The starting design was an antibody Fv seated on a largely helical face of glutaredoxin 1 from Rickettsia prowazekii. All structures and binding outcomes described here came from computational prediction, not measurement.

Target sequence: MNKSILHTIIIYTLASCPYCIKAKALLDKKNVIYEEIEVSNLTQEEKEKFIKKSGGKSTVPQIFIDNMHVGGCDDLFNLEKEGRLDKLLEHQPKN

Starting design: VH: QITLKESGPTLVKPTQTLTLTCTFSGFSLDDEVGWGSWIRQPPGKALEWLALILVDGKVYNNPSLKSRLTVTKDTSKNQVVLTMTNMDPVDTATYYCARDDILIAFAYWGQGTLVTVSS VL: DIQMTQSPSSLSTSVGDRVTITCRASQGINKYLAWYQQKPGKAPKLLIYEASSLQSGVASRFSGSGSGTDFTFTISSLQPEDVATYFCQQLHSLPLTFGQGTKLEIK

Predicted starting complex, target first:
Amino acid sequence: MNKSILHTIIIYTLASCPYCIKAKALLDKKNVIYEEIEVSNLTQEEKEKFIKKSGGKSTVPQIFIDNMHVGGCDDLFNLEKEGRLDKLLEHQPKN
Amino acid sequence: QITLKESGPTLVKPTQTLTLTCTFSGFSLDDEVGWGSWIRQPPGKALEWLALILVDGKVYNNPSLKSRLTVTKDTSKNQVVLTMTNMDPVDTATYYCARDDILIAFAYWGQGTLVTVSS
Amino acid sequence: DIQMTQSPSSLSTSVGDRVTITCRASQGINKYLAWYQQKPGKAPKLLIYEASSLQSGVASRFSGSGSGTDFTFTISSLQPEDVATYFCQQLHSLPLTFGQGTKLEIK
Repeated sequence: MNKSILHTIIIYTLASCPYCIKAKALLDKKNVIYEEIEVSNLTQEEKEKFIKKSGGKSTVPQIFIDNMHVGGCDDLFNLEKEGRLDKLLEHQPKN
Repeated sequence: QITLKESGPTLVKPTQTLTLTCTFSGFSLDDEVGWGSWIRQPPGKALEWLALILVDGKVYNNPSLKSRLTVTKDTSKNQVVLTMTNMDPVDTATYYCARDDILIAFAYWGQGTLVTVSS
Repeated sequence: DIQMTQSPSSLSTSVGDRVTITCRASQGINKYLAWYQQKPGKAPKLLIYEASSLQSGVASRFSGSGSGTDFTFTISSLQPEDVATYFCQQLHSLPLTFGQGTKLEIK
């Protein structure tokens, strides 16, 4: 499969993080499938790559839709309020 | 306008189970994510967060009280219910329900209800 | 658990004075800190969210600053109606935790 056509959602989280919980709840409400990566389980090298992919941010959550860095929880909810989130999710697998 | 109101007994004997209900107005429990927390404040002391319940019914509670707390919701009544077992005089406090607003902080609070635990 | 330590525990000052209250987190919480005002017999009122953002309807004399572990709440010119207990809360990690409060009085 060509990776350029793979439609994925990845969210980097910590289990005790309220903003991560809320971001996942919005994605769950959209009935989309996403991969959750717990940052505490990452090696130092993996954490450095995560930070680089996140534009230098080490905070959680960090959300990626089709490899595009959406940002954190606030950014995801802003997309929803602007009416733009559904368009970004339109090709995602649904539950 | 979103409003919250706590209801339930104001006097409970030691070892009894406390049940408090938070009734929401101005929004549906079906329509939003990240709502509903129970918080208590013993007289003259700091606030203590007890639990959070999400729209899908998932509950996160304070580990210090984990075995004593049950939180449920009744979407048809727009209510969230706190049950706390084995009450003790140290649990005497004003109990609040509160709602965080759009991932920022607890912008909405009920008026609170004082629950006294004594024989 | 993340502990929130406020300073001072009480403060007595005059109308028109600048008031500063600090809050320290036991570990980094980024900007995920709120400040509340609580008057006797009342529920807390949200003043500041995300360390420095003023809640709608809150007077501009209230402000907050800081990130990481050290946070400051300021009243630029104390008014009589500002007599209350003020406290911080972190929203970075469960369990959510509150500072012990600062009781503000007017001389």

Binder residues carry H: (heavy) or L: (light), target residues have no prefix, and numbering is sequential along each chain. H:V33 rested on A25, L26 and F77, while H:L54, H:Y60 and L:L94 gathered around I21. H:D100 formed a salt bridge with K22, and H:L103 and L:Y32 met Y19. H:D56 and L:E50 lay near like charges, D28 and D74 respectively. Each mutant was built on the best design so far, the incumbent.

The first mutant was H:I102T/L:Y32H/L:L91Q. H:I102 had no stable contact, L:Y32 lay against Y19 and L:L91 grazed P18. Predicted binding was much stronger, and this became the incumbent. H:T102 made a backbone hydrogen bond to K22, L:H32 kept Y19, and H:W35 gained P18 and I21. A small polar residue may suit the surroundings of K22, though no replacement was tested alone.

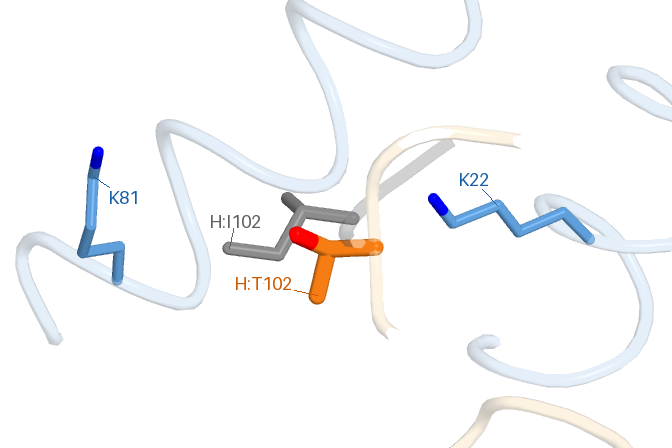
H:I102T beside K22 and K81, with the old side chain gray, the new one orange and target residues blue. These views use one predicted model apiece and draw its polar contacts as dashes; the description keeps to bonds found in a majority of the models.

H:I104G/L:Q91L/L:H92Y removed a side chain lying on P18, Y19 and K22 and changed two that skimmed the P18 region. The modelled interface deteriorated. H:G104 only brushed Y19 and K22, and H:W35 lost I21 and K22, suggesting that glycine left the centre underfilled.

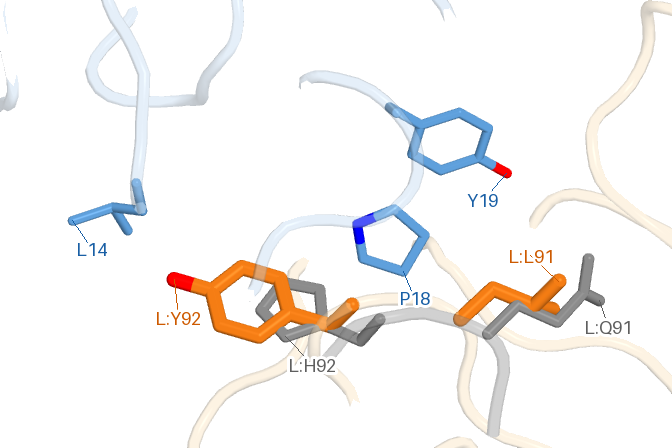
L:H92Y/L:Q91L with L14, P18 and Y19.

In H:V33F/H:T102D/H:I104F, the valine had nestled among A25, L26, K29 and F77, the threonine had bonded to K22, and the isoleucine had covered P18, Y19 and K22. Predicted binding was far weaker, with no reliable placement. The phenylalanines may have been too bulky.

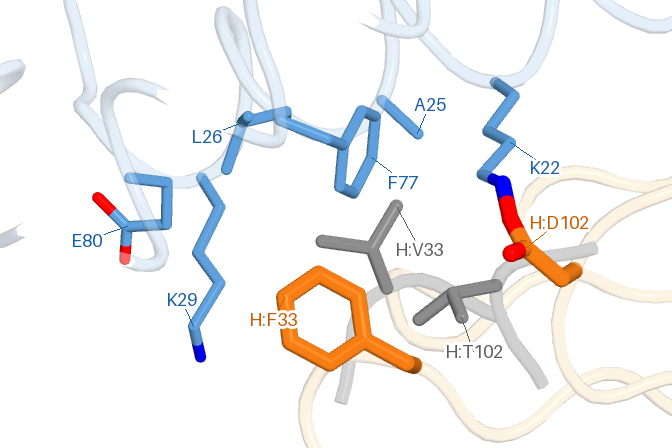
H:V33F/H:T102D among K22, A25, L26, K29 and F77.

H:I104G/L:H32Y/L:L94I altered that same isoleucine, the histidine on Y19, and a leucine that touched S16, P18 and I21 and bonded to the S16 backbone. The modelled interface deteriorated sharply. The pose was too uncertain for contacts to explain why.

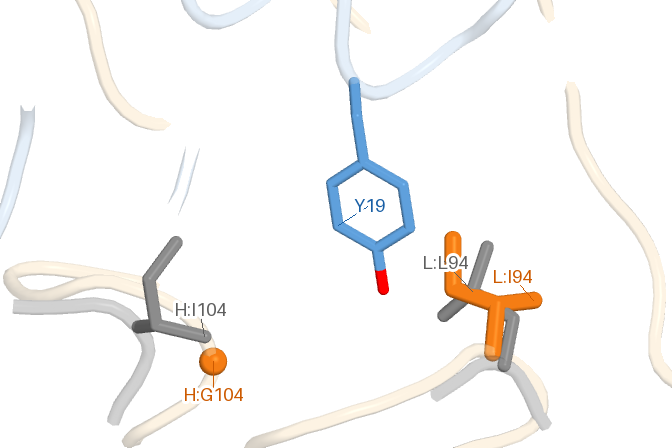
L:L94I/H:I104G with Y19, the old binder overlaid on the new pose.

L:Q91M/L:S93Y/L:L96W changed three residues in light contact with P18 and its neighbours. Much weaker predicted binding followed, without a dependable pose. Large rings perhaps crowded this loop against the target.

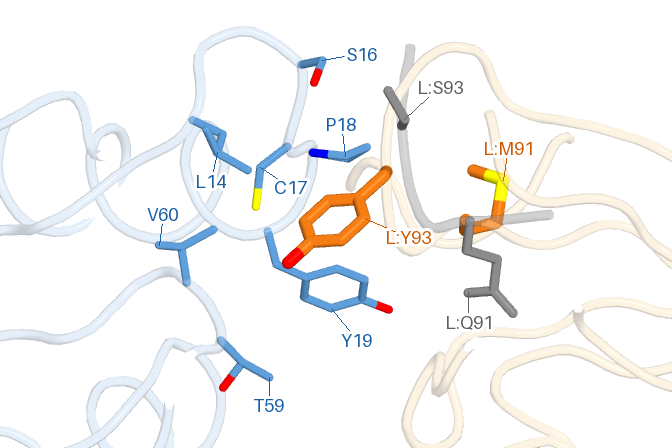
L:S93Y/L:Q91M near S16, C17, P18, Y19 and T59.

Before H:Y60M/L:E50M/L:S93A, the tyrosine leaned on I21, the glutamate hydrogen-bonded to Y19, and the serine grazed S16 and P18. Binding was predicted to be far weaker, and the placement was unresolved. Methionine is a poor substitute for glutamate as a hydrogen-bond acceptor, which may have contributed.

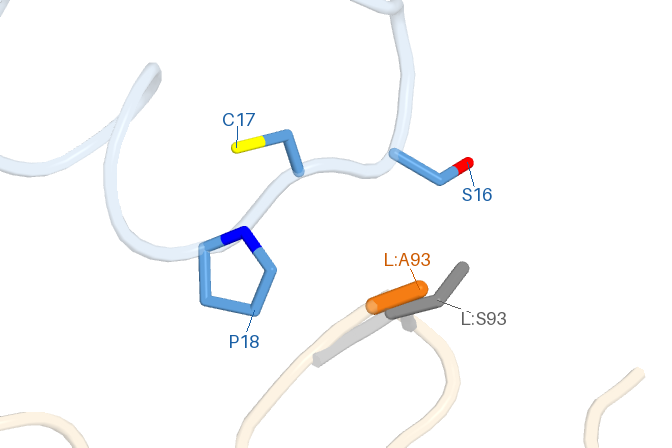
L:S93A beside S16, C17 and P18.

H:I104G/L:Q91L/L:L94I recombined earlier replacements at residues surrounding P18. The modelled interface deteriorated greatly, leaving no trustworthy pose. Both mutants pairing H:G104 with L:I94 had now fared this way, so a branch close to the backbone might disturb the bond to S16.

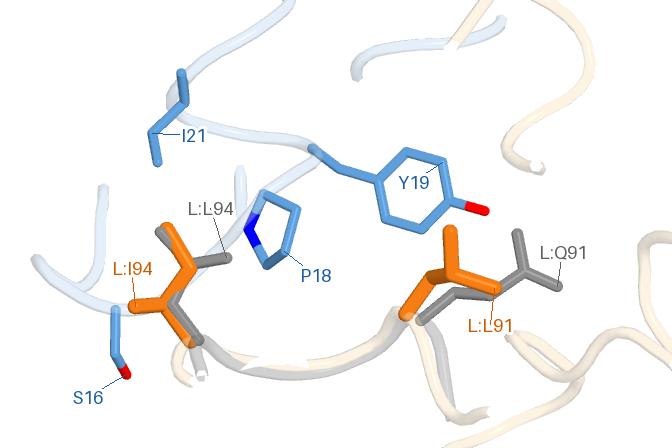
L:L94I/L:Q91L with S16, P18, Y19 and I21.

Next came H:W35F/H:V55L/H:I104P. H:W35 had touched P18, I21 and K22, H:V55 nothing consistently, and H:I104 P18, Y19 and K22. The modelled interface improved, and all three replacements were carried forward. H:F35 retained K22 and H:P104 retained P18 and Y19, while H:D31 lost its backbone bond to K29. The contacts do not explain the gain, although proline may have stiffened the loop in a useful shape.

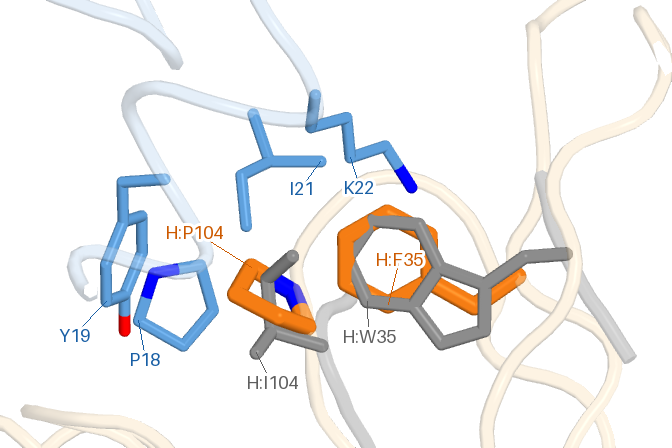
H:I104P/H:W35F with P18, Y19, I21 and K22.

H:T102W/L:H32I/L:Q91M replaced the threonine bonded to K22, the histidine on Y19 and the glutamine skirting P18 and Y19. Predicted binding weakened severely, and no clear docking emerged. Tryptophan may not have fitted, or Y19 may have needed a neighbouring ring.

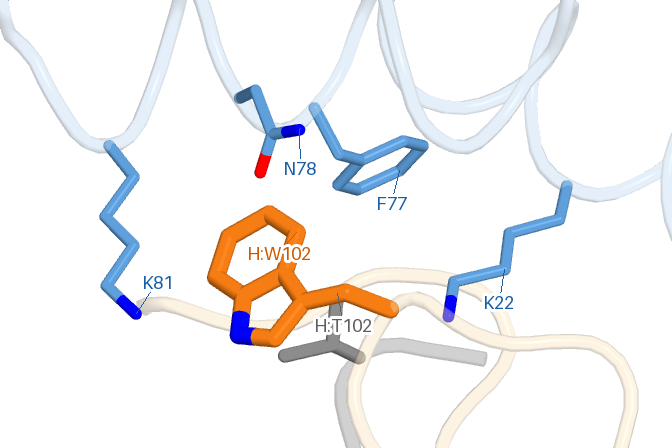
H:T102W near K22, F77, N78 and K81.

H:Y60L/L:H32I/L:Q91S changed the same light-chain pair along with the tyrosine on I21. Predicted binding was slightly weaker. The pose shifted: H:L60 kept I21, L:I32 moved to T59 and L:S91 met Y19. New contacts from H:V33 and H:F35 perhaps partly offset the losses, which included the bond from L:E50 to Y19.

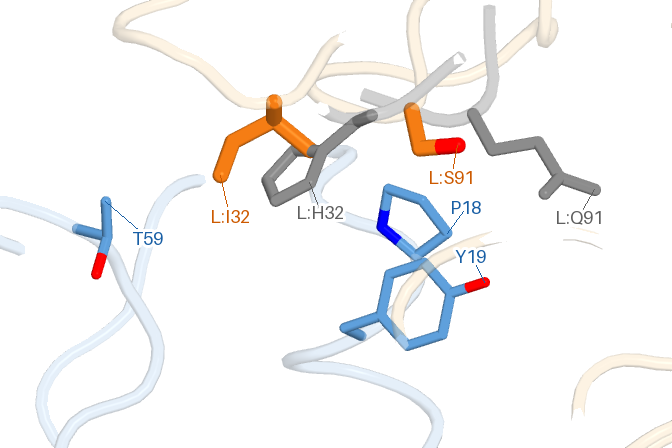
L:Q91S/L:H32I with P18, Y19 and T59.

In H:G36D/H:D56N/H:L103V, the glycine had no lasting partner, the aspartate sat near D28 and the leucine by now lay against D74. The modelled interface improved, giving a new incumbent. H:D36 stayed off the target, H:N56 brushed D28 and H:V103 settled on Y19, while H:D31 and H:L55 engaged K29. Relief of repulsion from D28 was one possible contributor.

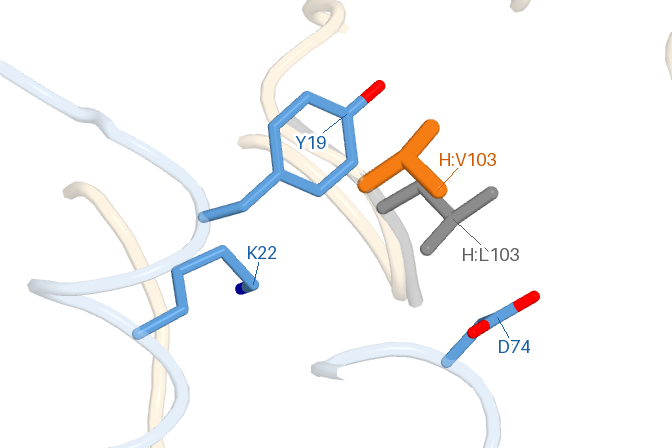
H:L103V with Y19, K22 and D74.

H:Y60W/H:V103R/L:H32Y enlarged the tyrosine on I21 and the valine and histidine on Y19. Predicted binding was essentially unchanged, and the incumbent stayed. Each position kept its partner, and H:R103 added a salt bridge to D74. The cost of stripping water from those charges, or H:V33 losing L26, may have cancelled any benefit.

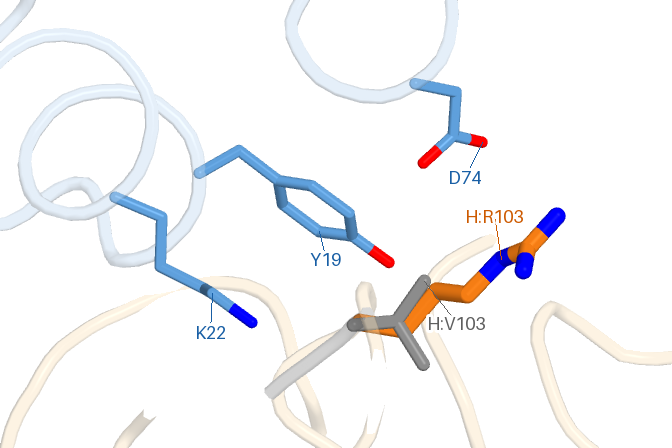
H:V103R with Y19, K22 and D74.

H:D31Q/H:N56K/L:Q91V acted on a backbone bond to K29, a faint contact with D28 and a hydrogen bond to Y19, respectively. Slightly stronger predicted binding made this the incumbent. H:K56 lay along D28 and hydrogen-bonded to its backbone and to N31. H:Q31 kept its bond, H:E32 gained a salt bridge to K29, and L:V91 merely grazed P18 and Y19. Lysine's reach and charge plausibly suited this acidic edge.

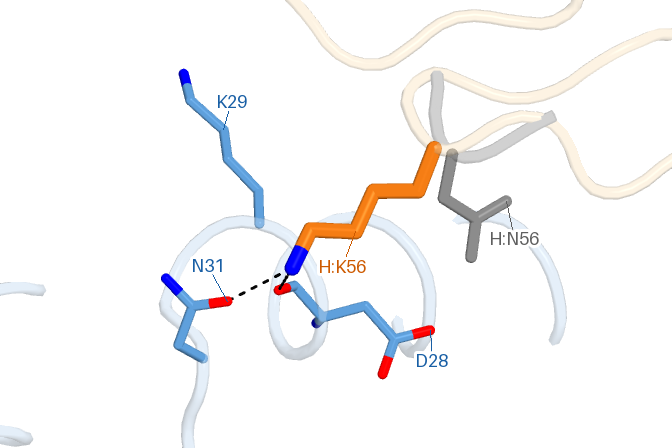
H:N56K beside D28, K29 and N31.

H:F35T/H:Y60F/L:H32I exchanged the phenylalanine on P18, I21 and K22, the tyrosine on I21 and the histidine on Y19. The modelled interface deteriorated badly, with no credible pose. Losing the rings at H:35 and L:32 together may have removed too much support.

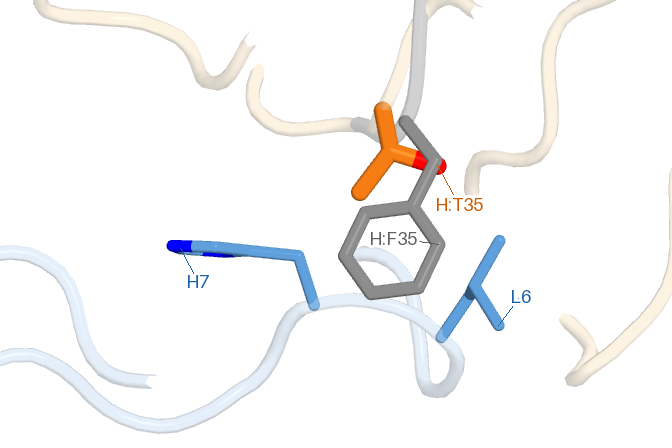
H:F35T with target residues L6 and H7, the old binder overlaid on the new pose.

With H:Q31D/H:P104G/L:V91L, the outgoing glutamine had bonded to K29, while proline and, more lightly, valine had touched P18 and Y19. Predicted binding was weaker. H:D31 preserved the backbone bond, but H:G104 only skimmed Y19 and K22, and the H:E32 salt bridge and H:T102 bond disappeared. A looser, emptier loop was again a plausible cause.

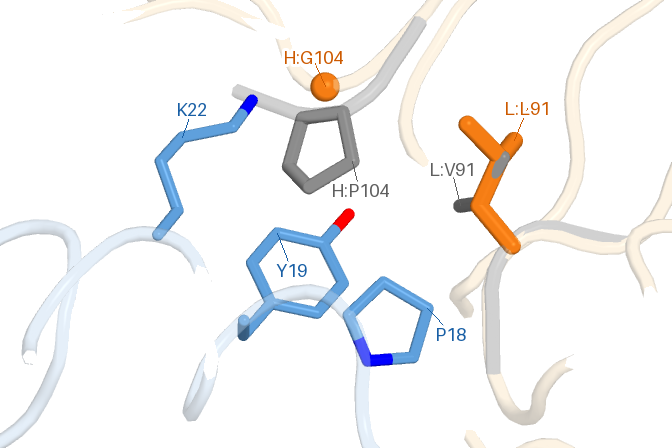
H:P104G/L:V91L with P18, Y19 and K22.

H:K56D/H:V103I/L:V91Q replaced the lysine bonded to D28 and N31 and two valines at the fringe of Y19. The modelled interface held about level, so the incumbent remained. H:D56 faced the like charge of D28 again, while H:I103 rested on Y19 and L:Q91 hydrogen-bonded to it. Gains at Y19 may have balanced the loss, or the charge at H:56 may have mattered little.

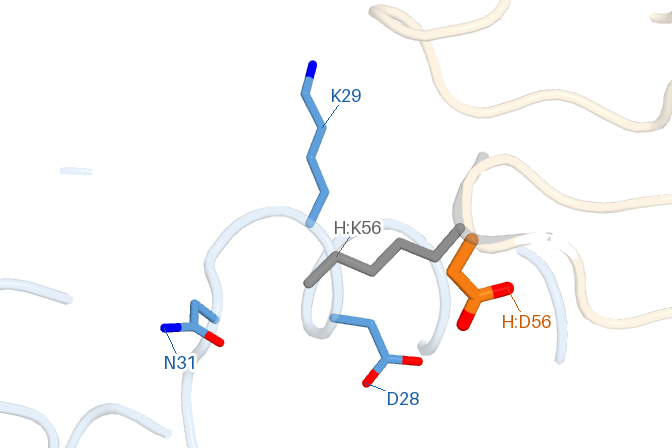
H:K56D beside D28, K29 and N31.

The best design overall was the incumbent established by H:D31Q/H:N56K/L:Q91V, with a confidently modelled interface and far stronger predicted binding than the start. In total it carried H:D31Q/H:W35F/H:G36D/H:V55L/H:D56K/H:I102T/H:L103V/H:I104P/L:Y32H/L:L91V.

Final design: VH: QITLKESGPTLVKPTQTLTLTCTFSGFSLDQEVGFDSWIRQPPGKALEWLALILLKGKVYNNPSLKSRLTVTKDTSKNQVVLTMTNMDPVDTATYYCARDDTVPAFAYWGQGTLVTVSS VL: DIQMTQSPSSLSTSVGDRVTITCRASQGINKHLAWYQQKPGKAPKLLIYEASSLQSGVASRFSGSGSGTDFTFTISSLQPEDVATYFCQQVHSLPLTFGQGTKLEIK

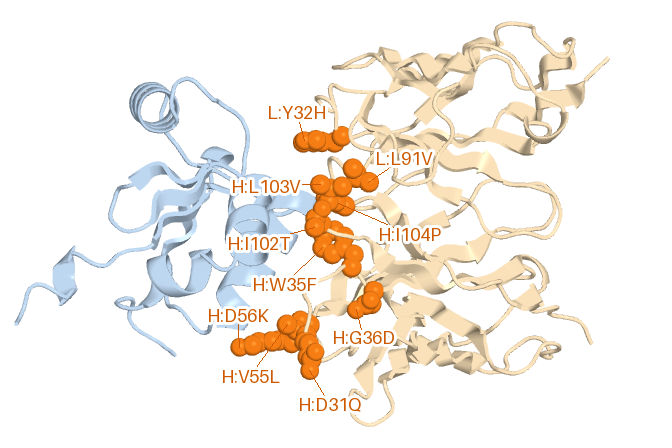
The final complex, with the target pale blue, the binder pale orange and side chains that differ from the start as orange spheres.

Because replacements always came in groups, preferences at single positions remain inferences. The predictions favored compact nonpolar cover from P18 to L26: valine at H:33, an aromatic ring at H:35, proline or isoleucine at H:104, and H:L54, H:Y60 and L:L94 around I21. They favored polar partners around that core, with H:D100 and a small H:T102 at K22, H:E32 at K29, L:H32 and L:E50 at Y19, and, more tentatively, a neutral or positive H:56 near D28. H:103 tolerated varied side chains. The changes to avoid, on these predictions, were glycine at H:104, isoleucine at L:32 or L:94, and large rings at H:33, H:102, H:104, L:93 or L:96, all of which appeared only in mutants with weaker predicted binding.